# Side-chain swaps in a minibinder against a ribosomal protein acetyltransferase

The target is ribosomal protein S18-alanine N-acetyltransferase from Candidatus Colimorpha enterica, or possibly one domain of it. Its binding site spans strands, loops and some helical surface, and mixes aromatic, aliphatic and charged side chains.

Target sequence: MERRADGITVVPLEHSRIGEIAAIEALCFSDPWSEASFFSAAENGMYSFYAAIDPVTGRVCGYGGMFTVCDSAEIATVAVLPEYRGRGIGLMIMNFLITDAEKRGAEAVHLEVRESNLPAIALYEKCGFTKDGRRKGYYRFPKEDAVLMTKHMTSLPL

Starting binder, 63 residues: MPTVKEVFRDYTLDLLAGFRRGEPESAVRERFLEKYRDYFEDVFASGDEDAQRELRRFLAAIQ

Structure prediction before any mutation:
């Protein structure tokens, strides 16, 4: 099996690394969350953030966040640095978020994605998400529709 | 009439767009509550106990 994410670990986000993920967000998105938004979310117990750490550099190379309210969770942001893409890191982050949503008792996980982002849509479909809606003009810079996707969580038969 | 889950999802989409625009969560919440005021009244008048319970949980959670 080809080396994918060898040595890369996904861990709960430490507050000391919020500056790192805000910088990655600004690099990866034309309409990024601010550092202040990340700090605000990190202080709220409904939010969960995970960071992918490269052991060679000790630096964050990807991250993901979501919030869980009542019986559903919403993926808030997920990013992998361009030079780290195609190595399974996005899938690792998604699996941590989905497991966290399961632990919190979510019955569904929702997300939004640019309609043109076919690689991300394919990743989400691999994770068990299906398209269930559209929001016109949701994204800016450039203006673009969001595809809405949902994963329905199944209670484990025990 | 939309379901409670559809209305809640509309809120979360606006909340996440707000994070990208630097909009306070309280401003997003206030706008949402006004937008759906008539909907909330209709649900509470409907006699649909499951929808009412779900809406109460949702509203309490976003306080």
């Amino acid at each position: 099996m080809e080396r994918r994410a060898d040595g890369i670990t996904v861990v709960p986000l430490e507050h000391s690394r919020i500056g790192e993920i805000a910088a990655i967000e600004a690099l990866c998105f034309s309409d990024p969350w601010s550092e202040a938004s990340f700090f605000s979310a990190a202080e709220n117990g409904m939010y969960s953030f995970y960071a992918a750490i490269d052991p060679v550099t000790g630096r964050v190379c990807g991250y993901g966040g979501m919030f869980t309210v009542c019986d559903s969770a919403e993926i808030a942001t997920v990013a992998v640095l361009p030079e780290y893409r195609g190595r399974g890191i996005g899938l690792m982050i998604m699996n941590f978020l989905i497991t966290d949503a399961e632990k919190r008792g979510a019955e569904a996980v929702h997300l939004e994605v640019r309609e043109s982002n076919l690689p991300a849509i394919a990743l989400y479909e691999k994770c068990g998400f299906t398209k269930d809606g559209r929001r016109k003009g949701y994204y800016r810079f450039p203006k673009e529709d969001a595809v809405l996707m949902t994963k329905h969580m199944t209670s484990l038969p025990l | 009439m939309p379901t409670v889950k559809e209305v809640f999802r509309d809120y979360t989409l606006d909340l996440l767009a707000g994070f990208r625009r630097g909009e306070p969560e309280s401003a997003v919440r206030e706008r949402f509550l006004e937008k759906y005021r008539d909907y909330f009244e209709d649900v509470f008048a409907s006699g649909d106990e499951d929808a009412q319970r779900e809406l109460r949980r949702f509203l309490a959670a976003i306080q």

The binder makes most of its contacts through helix 1, with a few from helices 2 and 3. All structures and binding effects here are model predictions, and experiments might show otherwise.

Each mutant is compared with the reference, the best design so far, which changes only where stated. Swapped residues always belong to the binder, and their contact partners to the target.

## 1. L13K/F58Y/A61F

Leu13 packs against target Glu112, Arg135, Tyr138 and Leu148, while Phe58 and Ala61 graze the area around Val69 and Cys70. Predicted binding is sharply reduced. Lys13 pairs with Glu74 and Glu112 but lies near the like-charged Arg135, and the binder shifts. Both new rings pack on the target, though probably too little to replace the leucine's contacts.

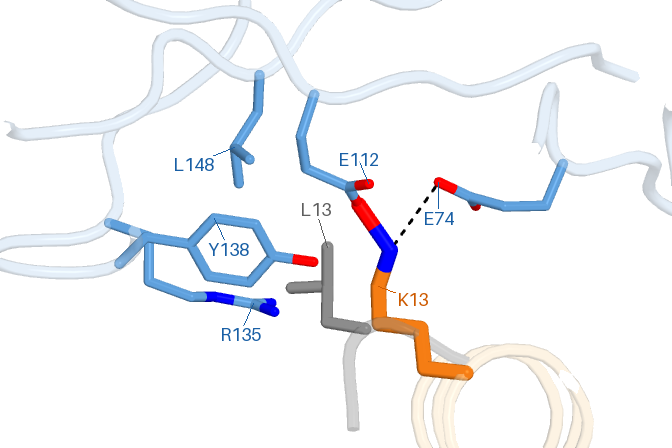
L13K beside target Glu74, Glu112, Arg135, Tyr138 and Leu148, with old side chains gray, new ones orange and target residues blue. In every panel, a dashed line is a polar contact in that particular model; the text follows the consensus of the predictions, so the two can differ.

## 2. L15M/R21E

Leu15 rests on target Phe67, and Arg21 on Arg140. The calculation strongly disfavors this pair. Glu21 forms a salt bridge with Arg140 but approaches the acidic Asp31, and Met15 finds no steady partner. Lost packing and charge repulsion may outweigh the new bridge.

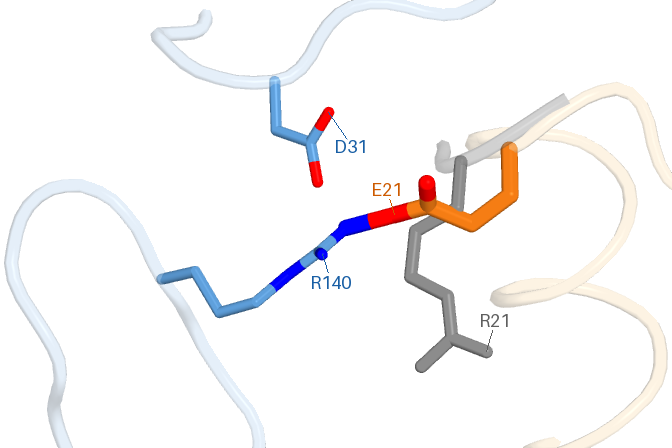
R21E with target Asp31 and Arg140.

## 3. L13Q/E25D/R57Y

Leu13 occupies its pocket by target Tyr138, Glu25 hydrogen-bonds to Tyr47, and Arg57 lies on Cys70. The mutant is computed to be unfavorable. Gln13 keeps the packing and adds a hydrogen bond to Arg135, Tyr57 stays on Cys70, and the shorter Asp25 loses contact. Partly burying a polar amide may cost more than its bond returns.

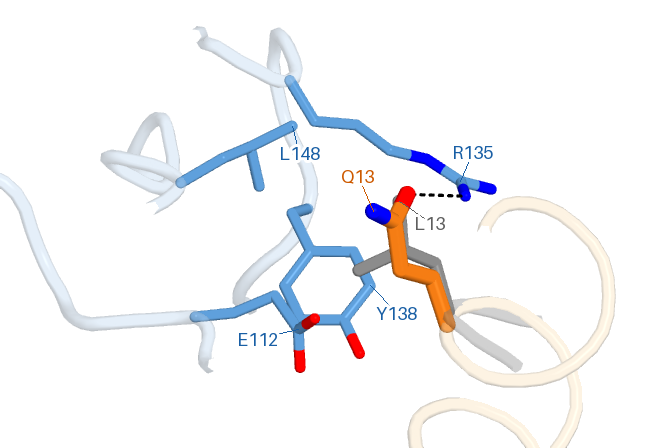
L13Q with target Glu112, Arg135, Tyr138 and Leu148.

## 4. F8L/R9I/F19L

Phe8 touches target Val69, and Phe19 packs on Trp33, Ser37 and Tyr47. Arg9 packs on His110 and Leu148, forms a salt bridge with Asp132, and hydrogen-bonds to Thr150 and the Met149 backbone. Predicted binding is greatly reduced. Leu8 retains Val69, but Leu19 loses Tyr47 and Ile9 reaches only His110. Removing the arginine's polar network is a likely cause.

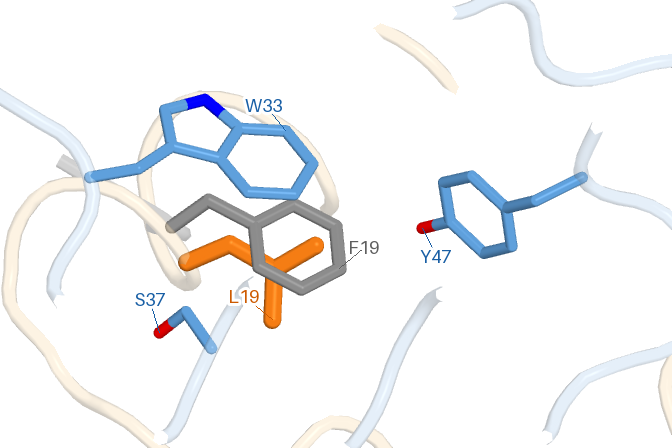
F19L with target Trp33, Ser37 and Tyr47.

## 5. K5R/L13M/R20V

Lys5 pairs with target Asp71, Leu13 sits by Tyr138, and Arg20 packs on Asp31 and Trp33. These swaps are disfavored by the calculation. Arg5 adds a salt bridge to Glu107 and Met13 keeps the leucine's partners. Val20 falls short of Trp33, which may account for the decline.

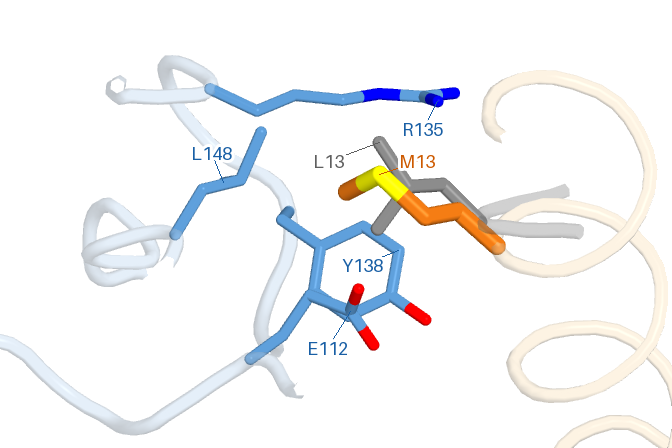
L13M with target Glu112, Arg135, Tyr138 and Leu148.

## 6. R9W/T12M

Arg9 holds its network around target Asp132, while Thr12 touches Phe67 and hydrogen-bonds to Glu74. Predicted binding is reduced. Trp9 covers His110, Asp132 and Leu148 and bonds to Glu74, whereas Met12 offers only packing. The added bulk apparently cannot replace a charge pair.

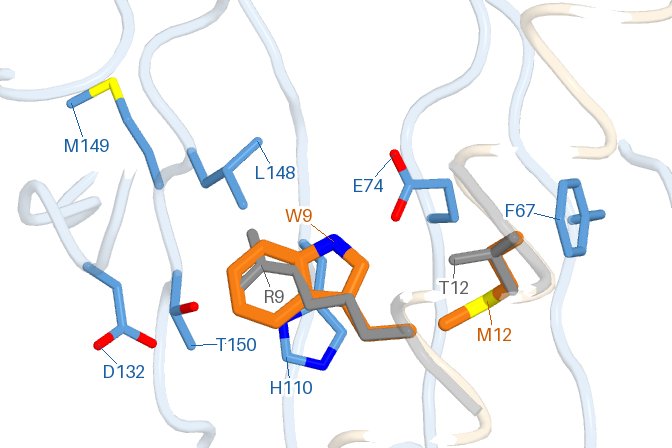
R9W/T12M with target Phe67, Glu74, His110, Asp132 and Leu148.

## 7. T12S/F19Q/F58Y

Thr12 contacts target Phe67 and Glu74, Phe19 lies against Trp33, Ser37 and Tyr47, and Phe58 just brushes Cys70. The combination is computed to be favorable and becomes the reference. Ser12 packs on Glu74, Gln19 keeps Trp33 and hydrogen-bonds to Ser37 and Tyr47, and Tyr58 settles on Val69 and Cys70. Either the new bonds or the closer helix 3 contact could be responsible.

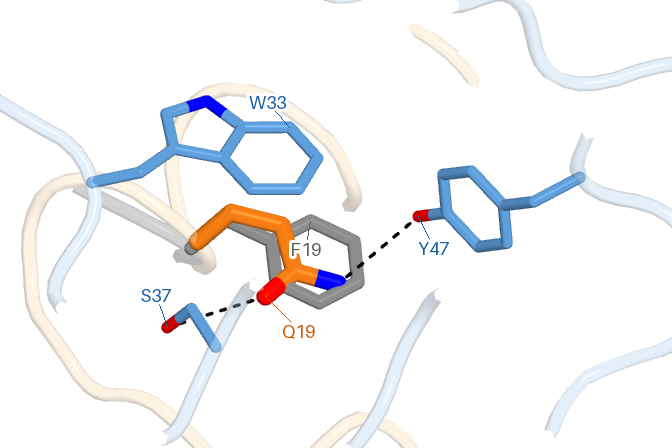
F19Q with target Trp33, Ser37 and Tyr47.

## 8. D14M/L15D/A61L

Asp14 pairs with target Arg135, Leu15 packs on Phe67, and Ala61 skims Met46, Val69 and Cys70. This mutant is strongly disfavored by the calculation. The model cannot place it reliably, so its contacts are unknown. Removing a salt bridge and setting a charge beside an aromatic ring could both contribute.

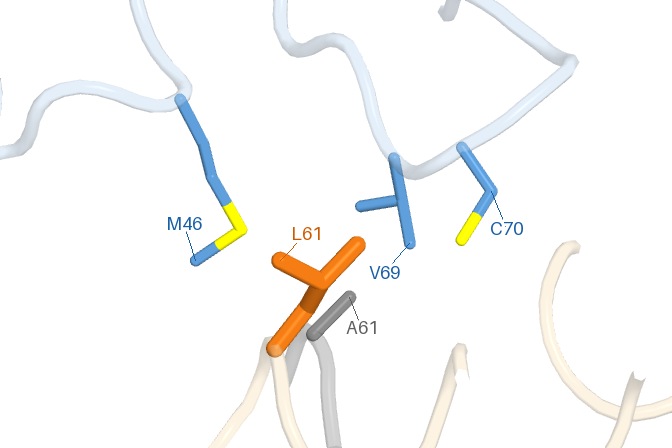
A61L with target Met46, Val69 and Cys70.

## 9. L15E/R20Y

Leu15 and Arg20 lie against target Phe67 and Trp33, respectively. Predicted binding is much reduced, and no dependable binding geometry emerges. A carboxylate at position 15 again seems a poor match for Phe67, although Tyr20 may share the blame.

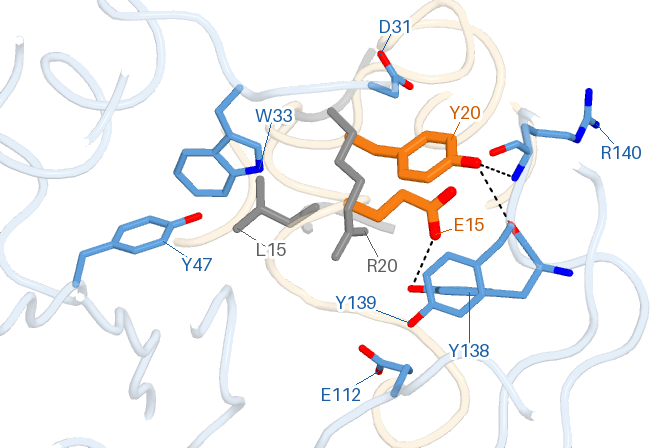
L15E/R20Y with target Asp31, Trp33, Tyr47, Tyr138 and Arg140.

## 10. R9S/Q19N/A61E

Arg9 bridges to target Asp132, Gln19 bonds to Ser37 and Tyr47, and Ala61 sits at the edge of Val69 and Cys70. The swaps are computed to be highly unfavorable. Asn19 keeps the same partners and Glu61 packs on Val69 and Cys70, but Ser9 makes no stable contact. The vacated arginine site is the likeliest explanation.

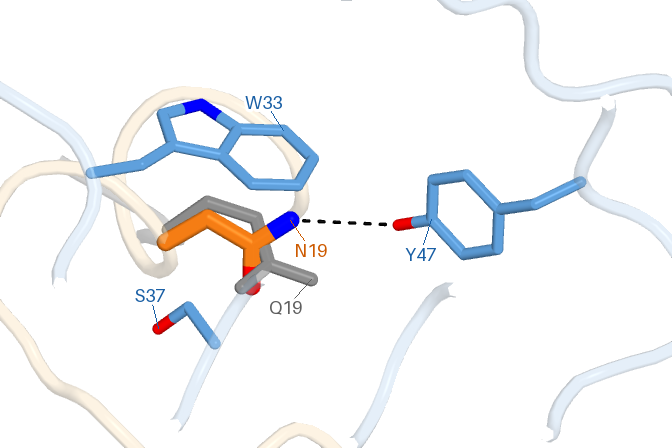
Q19N with target Trp33, Ser37 and Tyr47.

## 11. R9Q/D14F/E25P

Arg9 and Asp14 form salt bridges with target Asp132 and Arg135, respectively, and Glu25 now bonds to Asn44. The calculation heavily disfavors the mutant and leaves its placement uncertain. Neither neutral replacement can form a salt bridge, and proline may disturb helix 2.

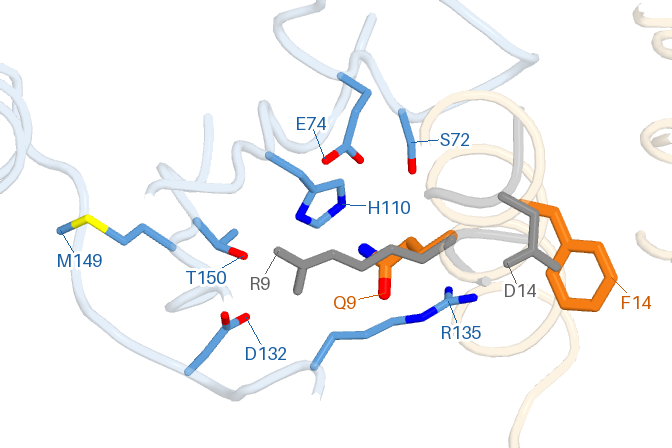
R9Q/D14F laid onto the reference pose, with target Glu74, His110, Asp132, Arg135 and Thr150.

## 12. K5R/L15A

Lys5 packs and pairs with target Asp71, and Leu15 rests on Phe67. Here predicted binding is reduced. Arg5 trades Asp71 for Glu107, and binder Gln19 loses its side-chain bonds to Ser37 and Tyr47. Ala15 still touches Phe67, but presumably covers less of the ring.

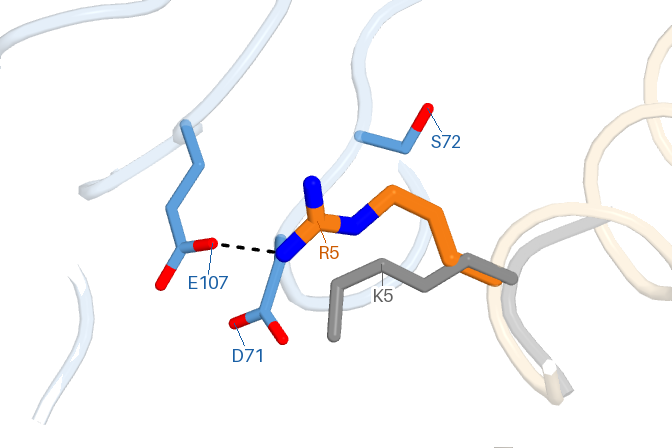
K5R with target Asp71, Ser72 and Glu107.

## 13. R9F/A17I/E25D

Arg9 pairs with target Asp132, Ala17 packs on Tyr138 and bonds to it through the backbone, and Glu25 reaches Asn44. The result is computed to be very unfavorable. Phe9 retains only packing on His110 and Leu148, and Asp25 bonds to Tyr47. Ile17 loses contact and binder Leu13 loosens, suggesting crowding near Tyr138 on top of the lost salt bridge.

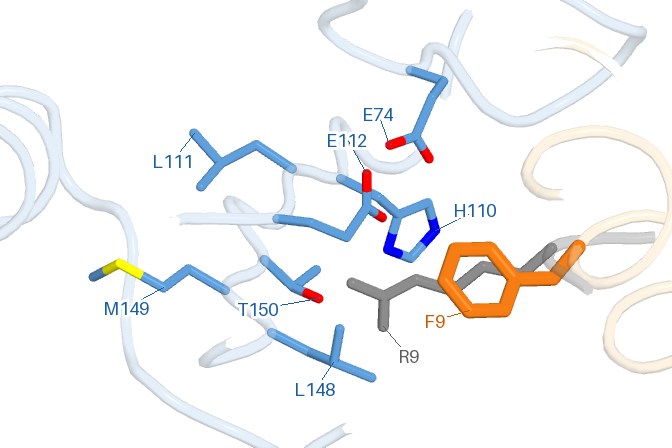
R9F with target His110, Leu148, Met149 and Thr150.

## 14. R9L/Y11F/E54Y

Arg9 engages the pocket around target Asp132, Tyr11 touches Phe67, and Glu54 sits near the like-charged Asp71. The calculation disfavors this set. Tyr54 replaces the repulsion with a hydrogen bond, but binder Arg57 loses its bridge to Asp71. Leu9 keeps only His110 and Phe11 loses contact, so the losses probably outweigh the gain.

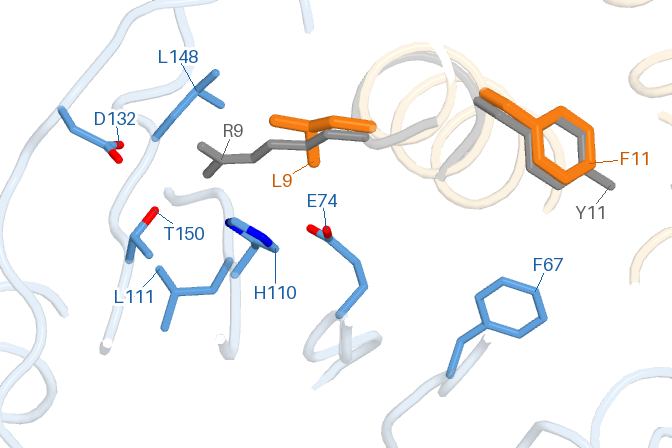
R9L/Y11F with target Phe67, His110, Asp132, Leu148 and Thr150.

## 15. R9W/Q19T/R21E

Arg9 bonds to target Asp132 and Thr150, Gln19 to Ser37 and Tyr47, and Arg21 lies against Arg140. Predicted binding is markedly reduced. Glu21 pairs with Arg140 and Trp9 bonds to Glu74, but the Asp132 bridge is gone and Thr19 keeps only Trp33. The new charge pair appears insufficient to offset both losses.

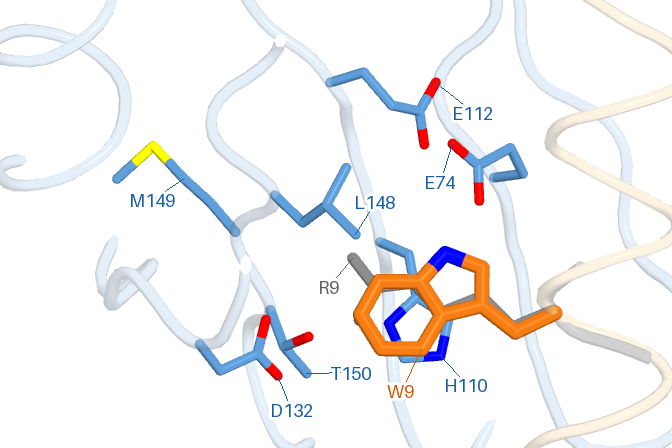
R9W with target Glu74, His110, Asp132, Leu148 and Thr150.

## 16. L13I/L16V

Leu13 packs on target Glu112, Arg135, Tyr138 and Leu148, and Leu16 on Trp33, Glu74 and Ala76. The pair is favored by the calculation and is carried forward as the reference. Ile13 keeps the same partners, Val16 exchanges Trp33 for Phe67, and binder Arg20 gains Phe29 and Thr77. These compact, branched side chains may seat the helix better, though their separate effects are unresolved.

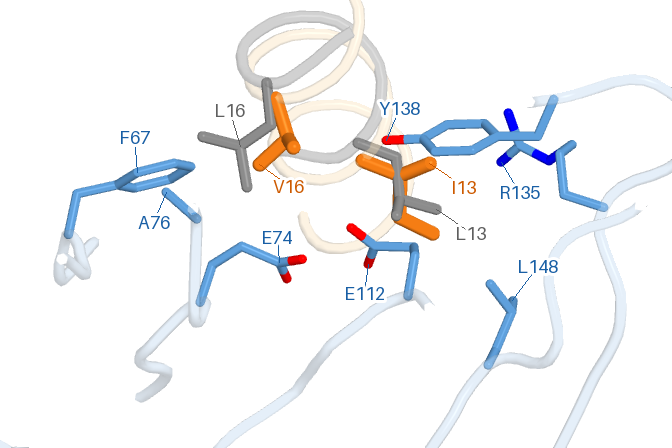
L13I/L16V with target Phe67, Glu74, Ala76, Glu112, Arg135, Tyr138 and Leu148.

## 17. R9V/A17L

Arg9 bonds to target His110, Asp132 and Thr150, and Ala17 nestles against Tyr138. The mutant is computed to be unfavorable. Val9 merely packs on His110. Leu17 still touches Tyr138, but both it and binder Ile13 lose their backbone bonds to that residue, again suggesting limited room.

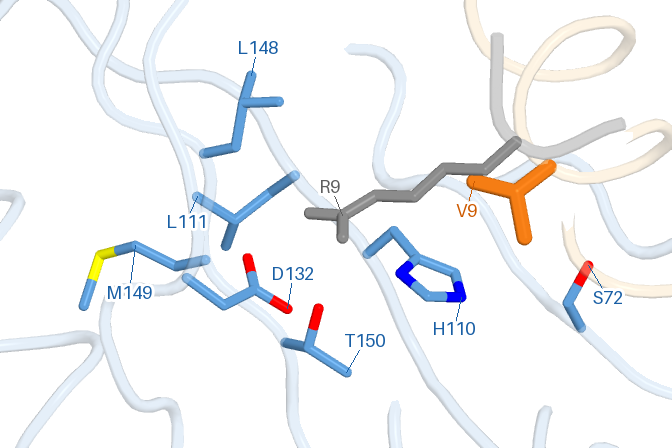
R9V with target His110, Asp132, Leu148 and Thr150.

## 18. D10V/I13R/Y58F

Asp10 pairs with target Arg135, Ile13 fills the adjoining pocket, and Tyr58 packs on Val69 and Cys70. Predicted binding is reduced. Phe58 keeps its contacts, but Val10 has none, and Arg13 packs only on Glu112 while lying near Arg135. Losing an acid and adding a base beside that arginine is probably costly.

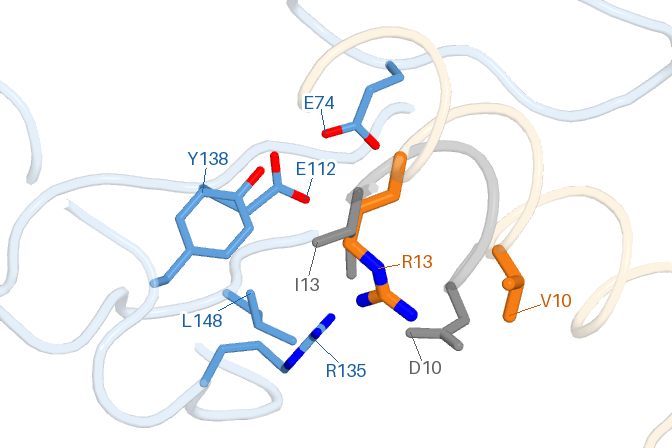
D10V/I13R with target Glu74, Glu112, Arg135, Tyr138 and Leu148.

## 19. Q19F/A51L/Q52A

Gln19 packs on target Trp33 and bonds to Tyr47, while Ala51 and Gln52 have no steady target partners. Predicted binding is improved, and this mutant becomes the reference. The restored Phe19 packs on Trp33, Ser37 and Tyr47, binder Arg20 pairs with Asp31, and binder Glu25 bonds to Tyr47. Aromatic packing may explain the gain, but Leu51 and Ala52, still out of contact, could act through the binder's fold.

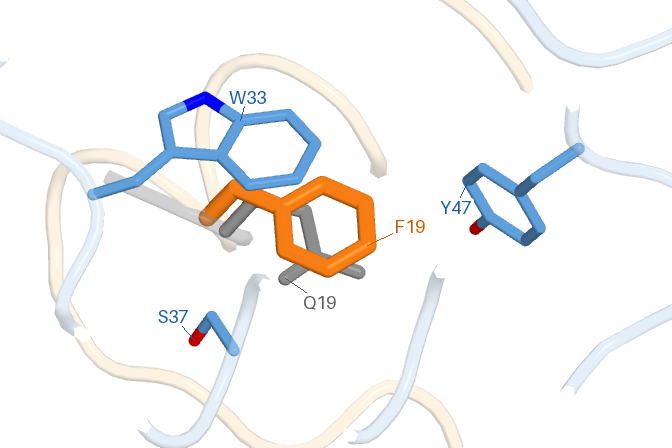
Q19F with target Trp33, Ser37 and Tyr47.

## The best design and the target's preferences

Mutant 19 is the best overall, with a confidently modelled interface and predicted binding greatly improved over the start. Its net swaps are T12S/L13I/L16V/A51L/Q52A/F58Y.

Final sequence: MPTVKEVFRDYSIDLVAGFRRGEPESAVRERFLEKYRDYFEDVFASGDEDLARELRRYLAAIQ

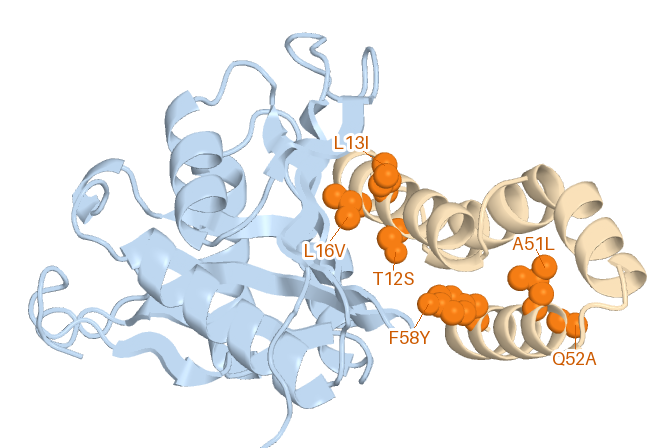
The final complex, with the target pale blue, the binder pale orange and side chains that differ from the start as orange spheres.

Because every mutant combines swaps, preferences at single positions are inferences. The predictions favor a helix 1 anchored by Arg9, which reaches target His110, Asp132 and Thr150. They also favor a branched, nonpolar core: binder Ile13 against target Tyr138 and Leu148, with Leu15 and Val16 on target Phe67. Small residues suit binder positions 12 and 17. Position 19 accepts phenylalanine or glutamine beside target Trp33 and Tyr47, with phenylalanine in the best design.

Around this core, the favored design pairs binder Lys5 and Arg57 with target Asp71, Asp10 with target Arg135, and Arg20 with target Asp31. Binder Glu25 bonds to target Tyr47, and Tyr58 covers target Val69 and Cys70. The predictions argue against replacing Arg9, placing a positive charge at position 13 or an acid at 15, enlarging position 17, and giving up core packing for a new salt bridge.